User: What chemical problem does a binder face at this site on the DUF3806 domain-containing protein from Hyphomicrobiales?

Expert: It has to cover a largely helical surface where aliphatic and aromatic side chains lie among acids and amides, burying the greasy parts without stranding polar groups away from water. The structures are models, and every effect on binding comes from computation, not experiment.

User: The starting binder is a 72-residue minibinder, which meets the target through its first and third helices.

Target: MRSLLEGLTTAAFFLFNPWSIAMANDNPYAERSATVLPITLEMDRGAADALARRSLSDLQAIYAQLQKEADQSEELISDGGVACACDVAHSNLLIVIGFSINKLDGEGRYQDWMEDDSLGLLADYRQLVAACGEDAQSPAFSGITDEMIEKL

Starting binder: SPIANTLKRNISLLKTAIEHMDDEEFVKELKSELATIEEIFEAYEKTGDEKLPSTAFVLLAQLIPDLFDHLS

Backbone model:
Amino acid sequence: MRSLLEGLTTAAFFLFNPWSIAMANDNPYAERSATVLPITLEMDRGAADALARRSLSDLQAIYAQLQKEADQSEELISDGGVACACDVAHSNLLIVIGFSINKLDGEGRYQDWMEDDSLGLLADYRQLVAACGEDAQSPAFSGITDEMIEKL
Amino acid sequence: SPIANTLKRNISLLKTAIEHMDDEEFVKELKSELATIEEIFEAYEKTGDEKLPSTAFVLLAQLIPDLFDHLS
Repeated sequence: MRSLLEGLTTAAFFLFNPWSIAMANDNPYAERSATVLPITLEMDRGAADALARRSLSDLQAIYAQLQKEADQSEELISDGGVACACDVAHSNLLIVIGFSINKLDGEGRYQDWMEDDSLGLLADYRQLVAACGEDAQSPAFSGITDEMIEKL
Repeated sequence: SPIANTLKRNISLLKTAIEHMDDEEFVKELKSELATIEEIFEAYEKTGDEKLPSTAFVLLAQLIPDLFDHLS
């Protein structure tokens, strides 16, 4: 009986805390970030799996999906929206995946500068995913590591 | 702004890609588009208008598919 009352009180507090709602509304990125973050995390998981397996076809599928997400972001922002950290994260990941596809299918054209750039973009990507999570009030982390790029 | 800083790094990375390309017509087009994006960042630095990084994002995002079509 005590555990049920404690559970109900805790759930009600989370659901009806106007202080949390007011803080979220003060952040101009909060709504966009909360909408986009689930998509970002799905892309992150798919990209990490594709990189770990060195799967060209899976990388190409992730690249195509990231292009679709970028097109949707461009349309929204051109209509007066603002880019959130997840929108920019998708762009960084798109470039990293594009270089990864080039490494697997570029007929020996892949060069050291592309890997150095990928690692820099990936570092920024991880920070953008975390920032998107903070703005969405849903802590988030990328599962993509430098090792996945280096071992590809 | 973390968004603006990341977009500036993306510009720098595209400039690095240009240095490794042999297609003069594509390089000329890409340089012209990057110059427009750099003007937007100069305007952002002078005005503080937070819409300008979003405008730069749209223009950069449009370049990425063209870059990888060229590299493939």

The binder's Pro65, in helix 3, only grazes the target's Tyr63 and Gln67. Is the Pro65Arg variant going to bind worse?

Expert: Yes, it is predicted to bind worse. The arginine forms salt bridges with the target's Asp71 and Glu74, but the binder's Phe57, Ile64 and Phe68 lose their packing on Ser73, Leu94 and Tyr63, respectively. The charge pairing apparently fails to pay for a less well seated helix.

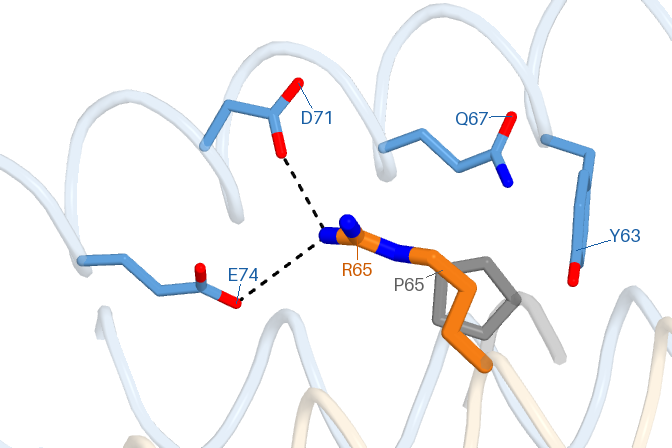
Pro65Arg beside the target's Tyr63, Gln67, Asp71 and Glu74, with the old side chain gray, the new one orange and target residues blue. Here and below, any dashes link polar atoms that lie close in one sampled model; some don't hold up in repeat predictions, and the text doesn't count them.

User: In helix 1, the binder's Arg9 lies against the target's Asp124 and forms a salt bridge with it. Estimate whether Arg9Phe improves, impairs or maintains binding.

Expert: It likely impairs binding severely. The ring packs on the target's Gly120 and Leu121, but the salt bridge is gone. A hydrocarbon probably makes a poor neighbor for that carboxylate.

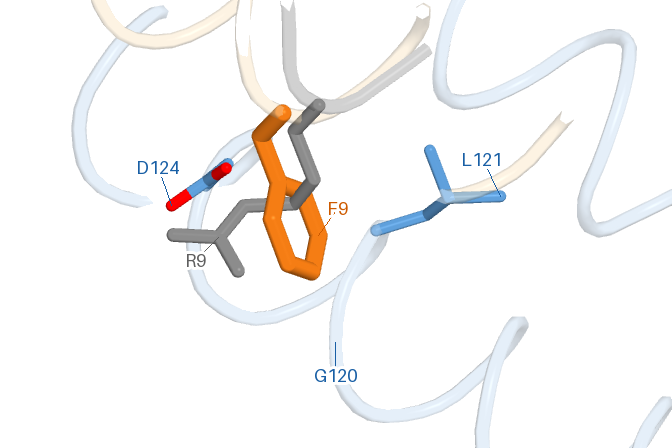
Arg9Phe with the target's Gly120, Leu121 and Asp124.

User: The binder's Leu71, in the closing loop, just brushes the target's Phe99, Asn102 and Arg109. Could Leu71Tyr cost it some grip?

Expert: Yes, the predicted grip loosens. Tyrosine packs on the target's Trp113 and Met114, and its backbone hydrogen-bonds to Arg109. These added contacts leave the decline unexplained.

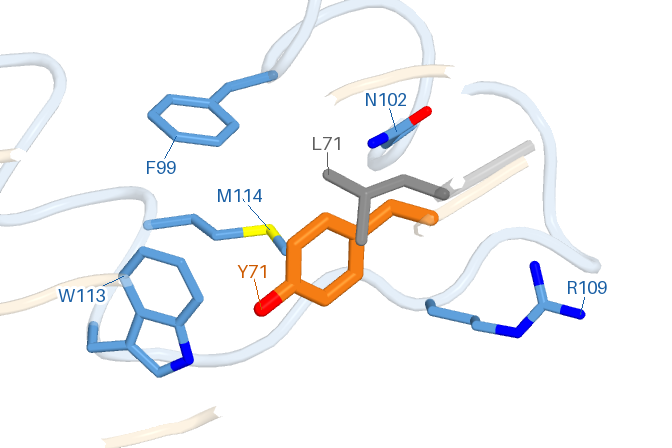
Leu71Tyr with the target's Phe99, Asn102, Arg109, Trp113 and Met114.

User: Back to the binder's Pro65 and its faint contact with the target's Tyr63 and Gln67. Is Pro65Trp predicted to strengthen or weaken binding?

Expert: It is predicted to weaken it greatly. Tryptophan rests on the target's Gln67, but, as with arginine, the binder's Ile64 comes off Leu94 and its Phe68 off Tyr63. Both large replacements disturb the same neighbors, suggesting that this stretch of helix sits better with compact proline.

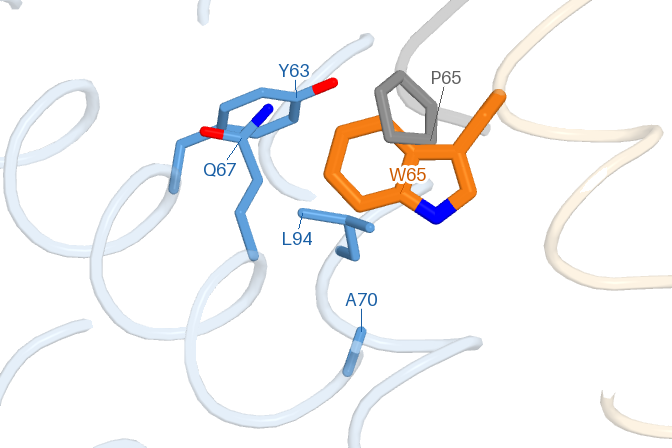
Pro65Trp with the target's Tyr63, Gln67, Ala70 and Leu94.

User: The binder's His20, in helix 1, packs on the target's Trp113. True or false: compared with the incumbent, still the starting design, His20Leu changes binding very little.

Expert: False; predicted binding deteriorates. Leucine also packs on Trp113, so contact alone is not enough. Histidine's flat, polar ring may suit the indole better than a branched hydrocarbon does.

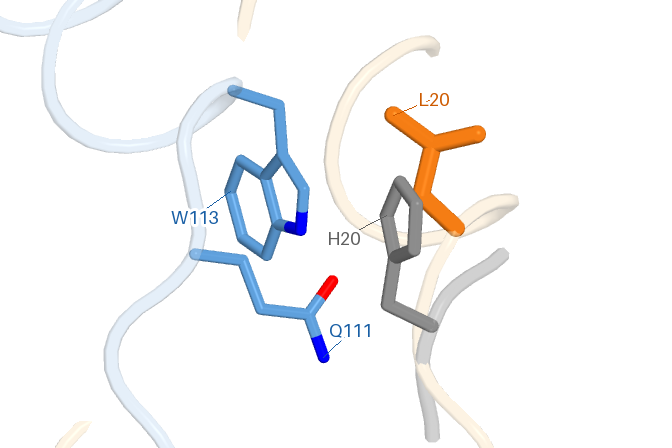
His20Leu with the target's Gln111 and Trp113.

User: The binder's Leu67, in helix 3, has no lasting contact with the target. Explain what Leu67Phe does to binding.

Expert: It enhances predicted binding, and this variant becomes the incumbent. Phenylalanine packs on the target's Phe99, while the binder's Pro65 settles against Gln67. The longer, aromatic side chain probably spans a gap that leucine leaves open, burying more nonpolar surface.

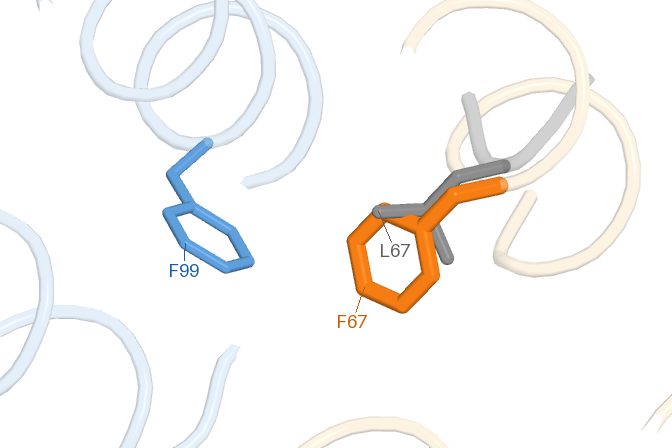
Leu67Phe with the target's Phe99.

User: In helix 1, the binder's Thr6 nestles against the target's Val88, Asp124 and Leu128. Is adding Thr6Trp going to make binding worse?

Expert: Yes, far worse in the prediction. Tryptophan touches the target's Asp124, Gln127 and Leu128, but not Val88. The indole seems too big for threonine's niche and lies toward Gln127 instead.

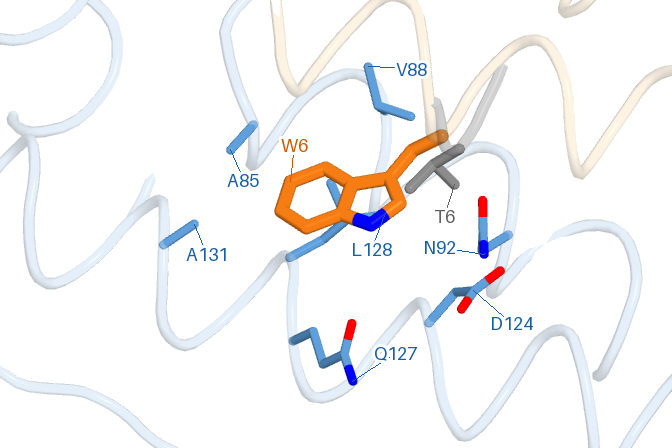
Thr6Trp with the target's Ala85, Val88, Asn92, Asp124, Gln127, Leu128 and Ala131.

User: The incumbent's Arg9 retains its salt bridge to the target's Asp124. Would you estimate that Arg9His improves, impairs or maintains binding?

Expert: It likely impairs it. Histidine packs on the target's Gly120 and hydrogen-bonds to Asp124. Being shorter and mostly uncharged, it probably offers the acid only a partial substitute for arginine.

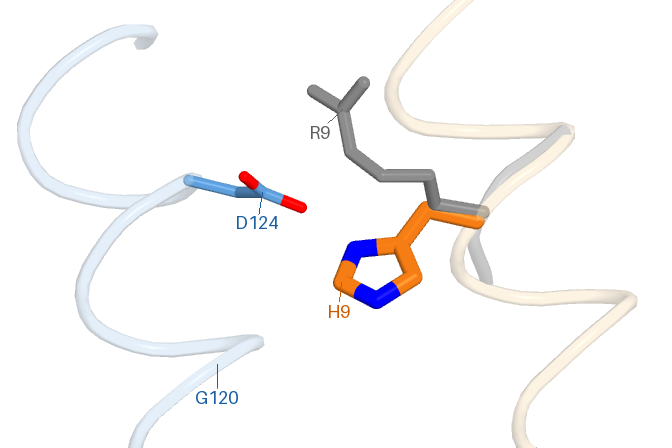
Arg9His with the target's Gly120 and Asp124.

User: The binder's Leu7, in helix 1, rests on the target's Val88. Could Leu7Trp cost some grip?

Expert: Yes, the modelled grip loosens sharply. Tryptophan hardly reaches Val88, and the binder's Ile3, Thr6 and Leu71 lose their packing on the target's Cys84, Val88 and Phe99, respectively. The binder's Thr6 gains a hydrogen bond to Asn92, and its Arg9 packs on Gly120 and Leu121. This reshuffling suggests that the bulky ring shifts the helix.

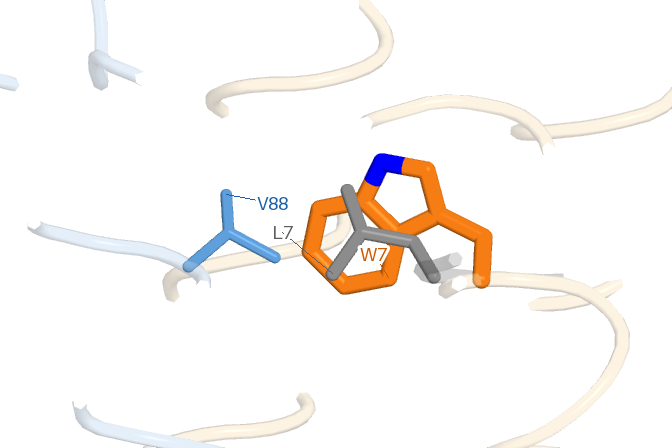
Leu7Trp with the target's Val88.

User: The incumbent's Phe67 packs on the target's Phe99. Is Phe67Tyr predicted to strengthen or weaken binding?

Expert: It is predicted to weaken it. Tyrosine only skims the target's Phe99, Trp113 and Met114. Helix 1 also changes contacts: the binder's Leu13 gains Ile95 and Phe99, and its Arg9 packs on Asp124, but its Ile3, Thr6 and Leu7 leave Tyr29, Asp124 and Val88, respectively. The added hydroxyl may fit poorly in such nonpolar surroundings.

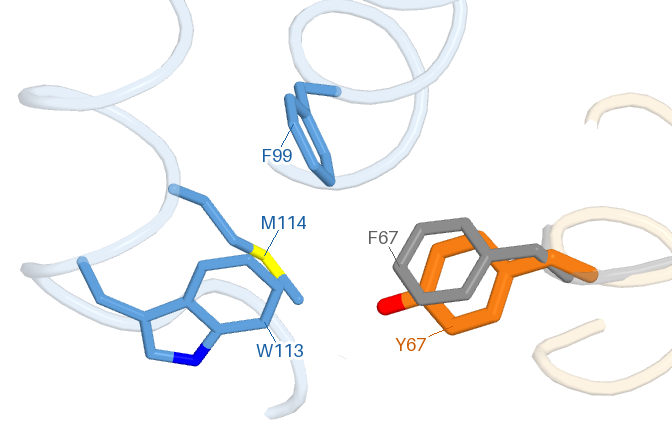
Phe67Tyr with the target's Phe99, Trp113 and Met114.

User: Return to the binder's Leu7, against the target's Val88. True or false: Leu7His changes the incumbent's binding very little.

Expert: False; computed binding deteriorates greatly. Histidine still packs on Val88, though the binder's Thr6 loses its contact with the target's Asp124. Taken with tryptophan, this suggests that the spot prefers leucine's aliphatic shape to a rigid ring carrying polar nitrogen.

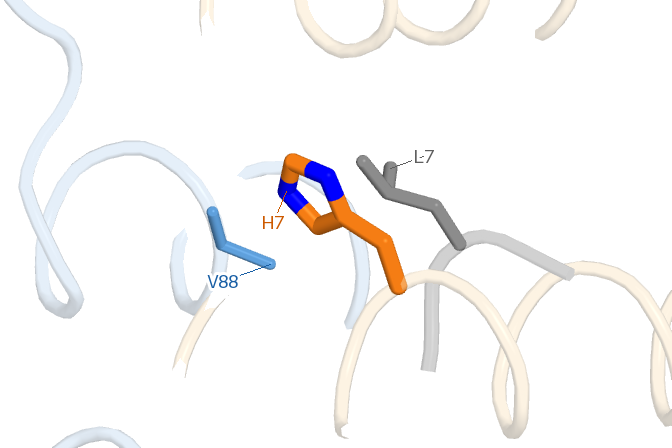
Leu7His with the target's Val88.

User: In the incumbent, Leu71 packs on the target's Phe99 and Met114. Explain what Leu71Phe does to binding.

Expert: It impairs predicted binding. The ring packs on the target's Arg109, Trp113 and Met114, its backbone hydrogen-bonds to Arg109, and the binder's Lys51 gains a hydrogen bond to the backbone of Gly80. Like tyrosine, however, it lies toward Trp113 without packing on Phe99, which may be the more valuable partner.

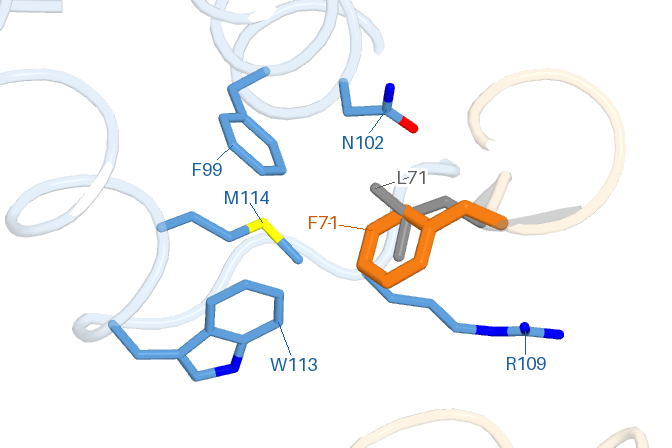
Leu71Phe with the target's Phe99, Asn102, Arg109, Trp113 and Met114.

User: Consider the salt bridge from the binder's Arg9 to the target's Asp124 again. Is the Arg9Lys variant going to bind worse?

Expert: No, it is predicted to bind about equally, and the incumbent keeps arginine. Lysine preserves the salt bridge, although the binder's Thr6 no longer packs on Asp124. Set beside phenylalanine and histidine, this points to a positive charge on a long chain as the feature that matters.

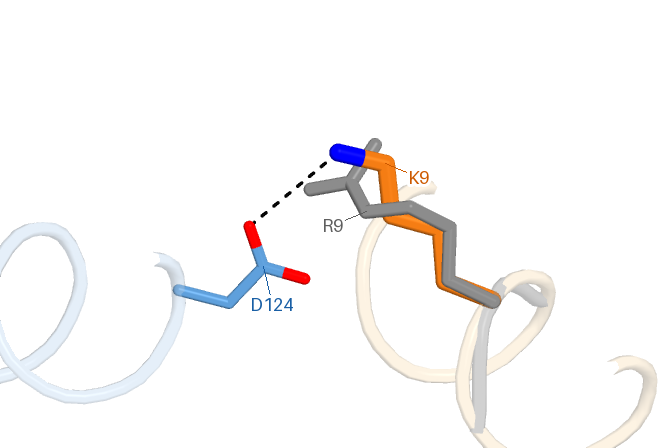
Arg9Lys with the target's Asp124.

User: The binder's Leu13, in helix 1, lies on the target's Asp117 and Leu121. Estimate whether Leu13Gly improves, impairs or maintains binding.

Expert: It likely impairs binding badly. Glycine keeps only a trace of contact with Asp117 and none with Leu121, though the binder's Arg9 now packs on Asp124. Removing the side chain presumably uncovers nonpolar surface, and glycine's flexibility may also destabilize the helix.

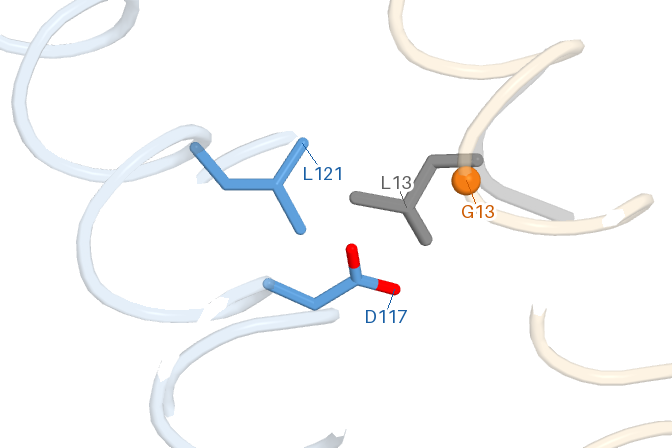
Leu13Gly with the target's Asp117 and Leu121.

User: At the start of helix 1, the binder's Pro2 makes glancing contact with the target's Leu128. Could Pro2Leu cost some grip?

Expert: No, the predicted grip tightens, and this variant, which also carries Leu67Phe, becomes the incumbent. Leucine packs on the target's Gln127 and Leu128, and at the other end of the interface the binder's Leu71 gains Asn102. Leucine's greater reach probably extends the hydrophobic contact at this edge.

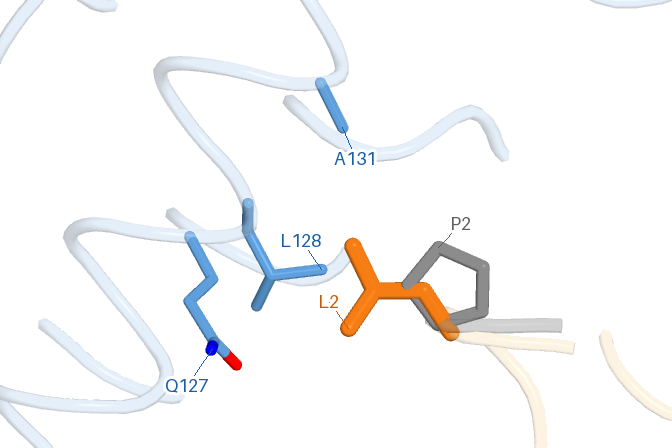
Pro2Leu with the target's Gln127, Leu128 and Ala131.

User: With the binder's Leu2 now on the target's Gln127 and Leu128, is Leu2Tyr predicted to strengthen or weaken binding?

Expert: It is predicted to weaken it considerably, so leucine stays. Tyrosine packs on the target's Ala85, Leu128 and Ala131 and hydrogen-bonds to Asp135, but leaves Gln127. Farther away, the binder's His20 loses a hydrogen bond it has to Trp113 in the incumbent, and its Leu71 loses Asn102. Accommodating the ring may tilt the whole binder.

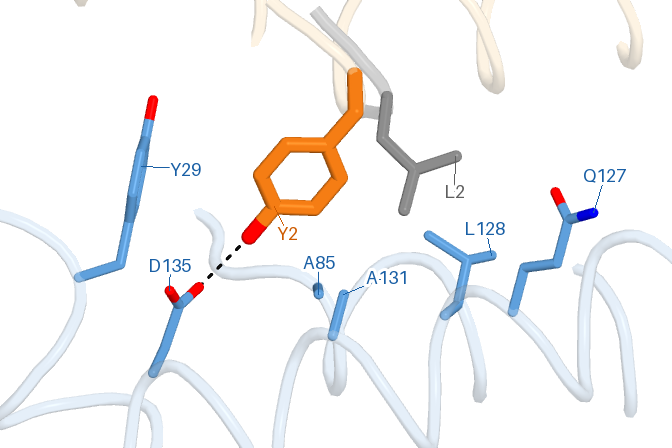
Leu2Tyr with the target's Tyr29, Ala85, Gln127, Leu128, Ala131 and Asp135.

User: Which design comes out best overall?

Expert: The one carrying Pro2Leu+Leu67Phe. It is predicted to bind far better than the starting design, and its interface is modelled with confidence.

Final binder: SLIANTLKRNISLLKTAIEHMDDEEFVKELKSELATIEEIFEAYEKTGDEKLPSTAFVLLAQLIPDFFDHLS

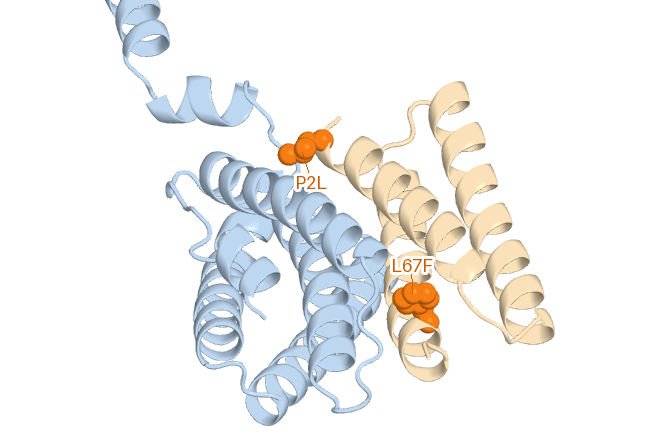
The final complex, with the target pale blue, the binder pale orange and the side chains of Pro2Leu+Leu67Phe as orange spheres.

User: So what does this target want from a binder?

Expert: Along the binder's helix 1, the predictions favor leucines at positions 2, 7 and 13, covering the target's Leu128, Val88 and Leu121, respectively. They also favor compact threonine at 6, arginine or lysine at 9 to pair with Asp124, and histidine at 20 against Trp113. In helix 3 and the following loop, they favor proline at 65, with phenylalanine at 67 and leucine at 71 both meeting the target's Phe99.

Other binder positions support the modelled interface, though their preferences are untested. The binder's Ile3, Phe57, Val58, Ile64 and Phe68 supply nonpolar packing, and its Ala17 rests on the target's Trp113. Its Asn10, Ser54 and Gln62 hydrogen-bond to the target's Asn92, Ala83 backbone and Glu74, respectively.

The predictions argue against large aromatic rings at binder positions 2, 6, 7 and 71, histidine at 7, bulk at 65, a hydroxyl on the ring at 67, and losing the charge at 9 or the side chain at 13. They favor side chains that reach nearby nonpolar surface while leaving the existing packing in place.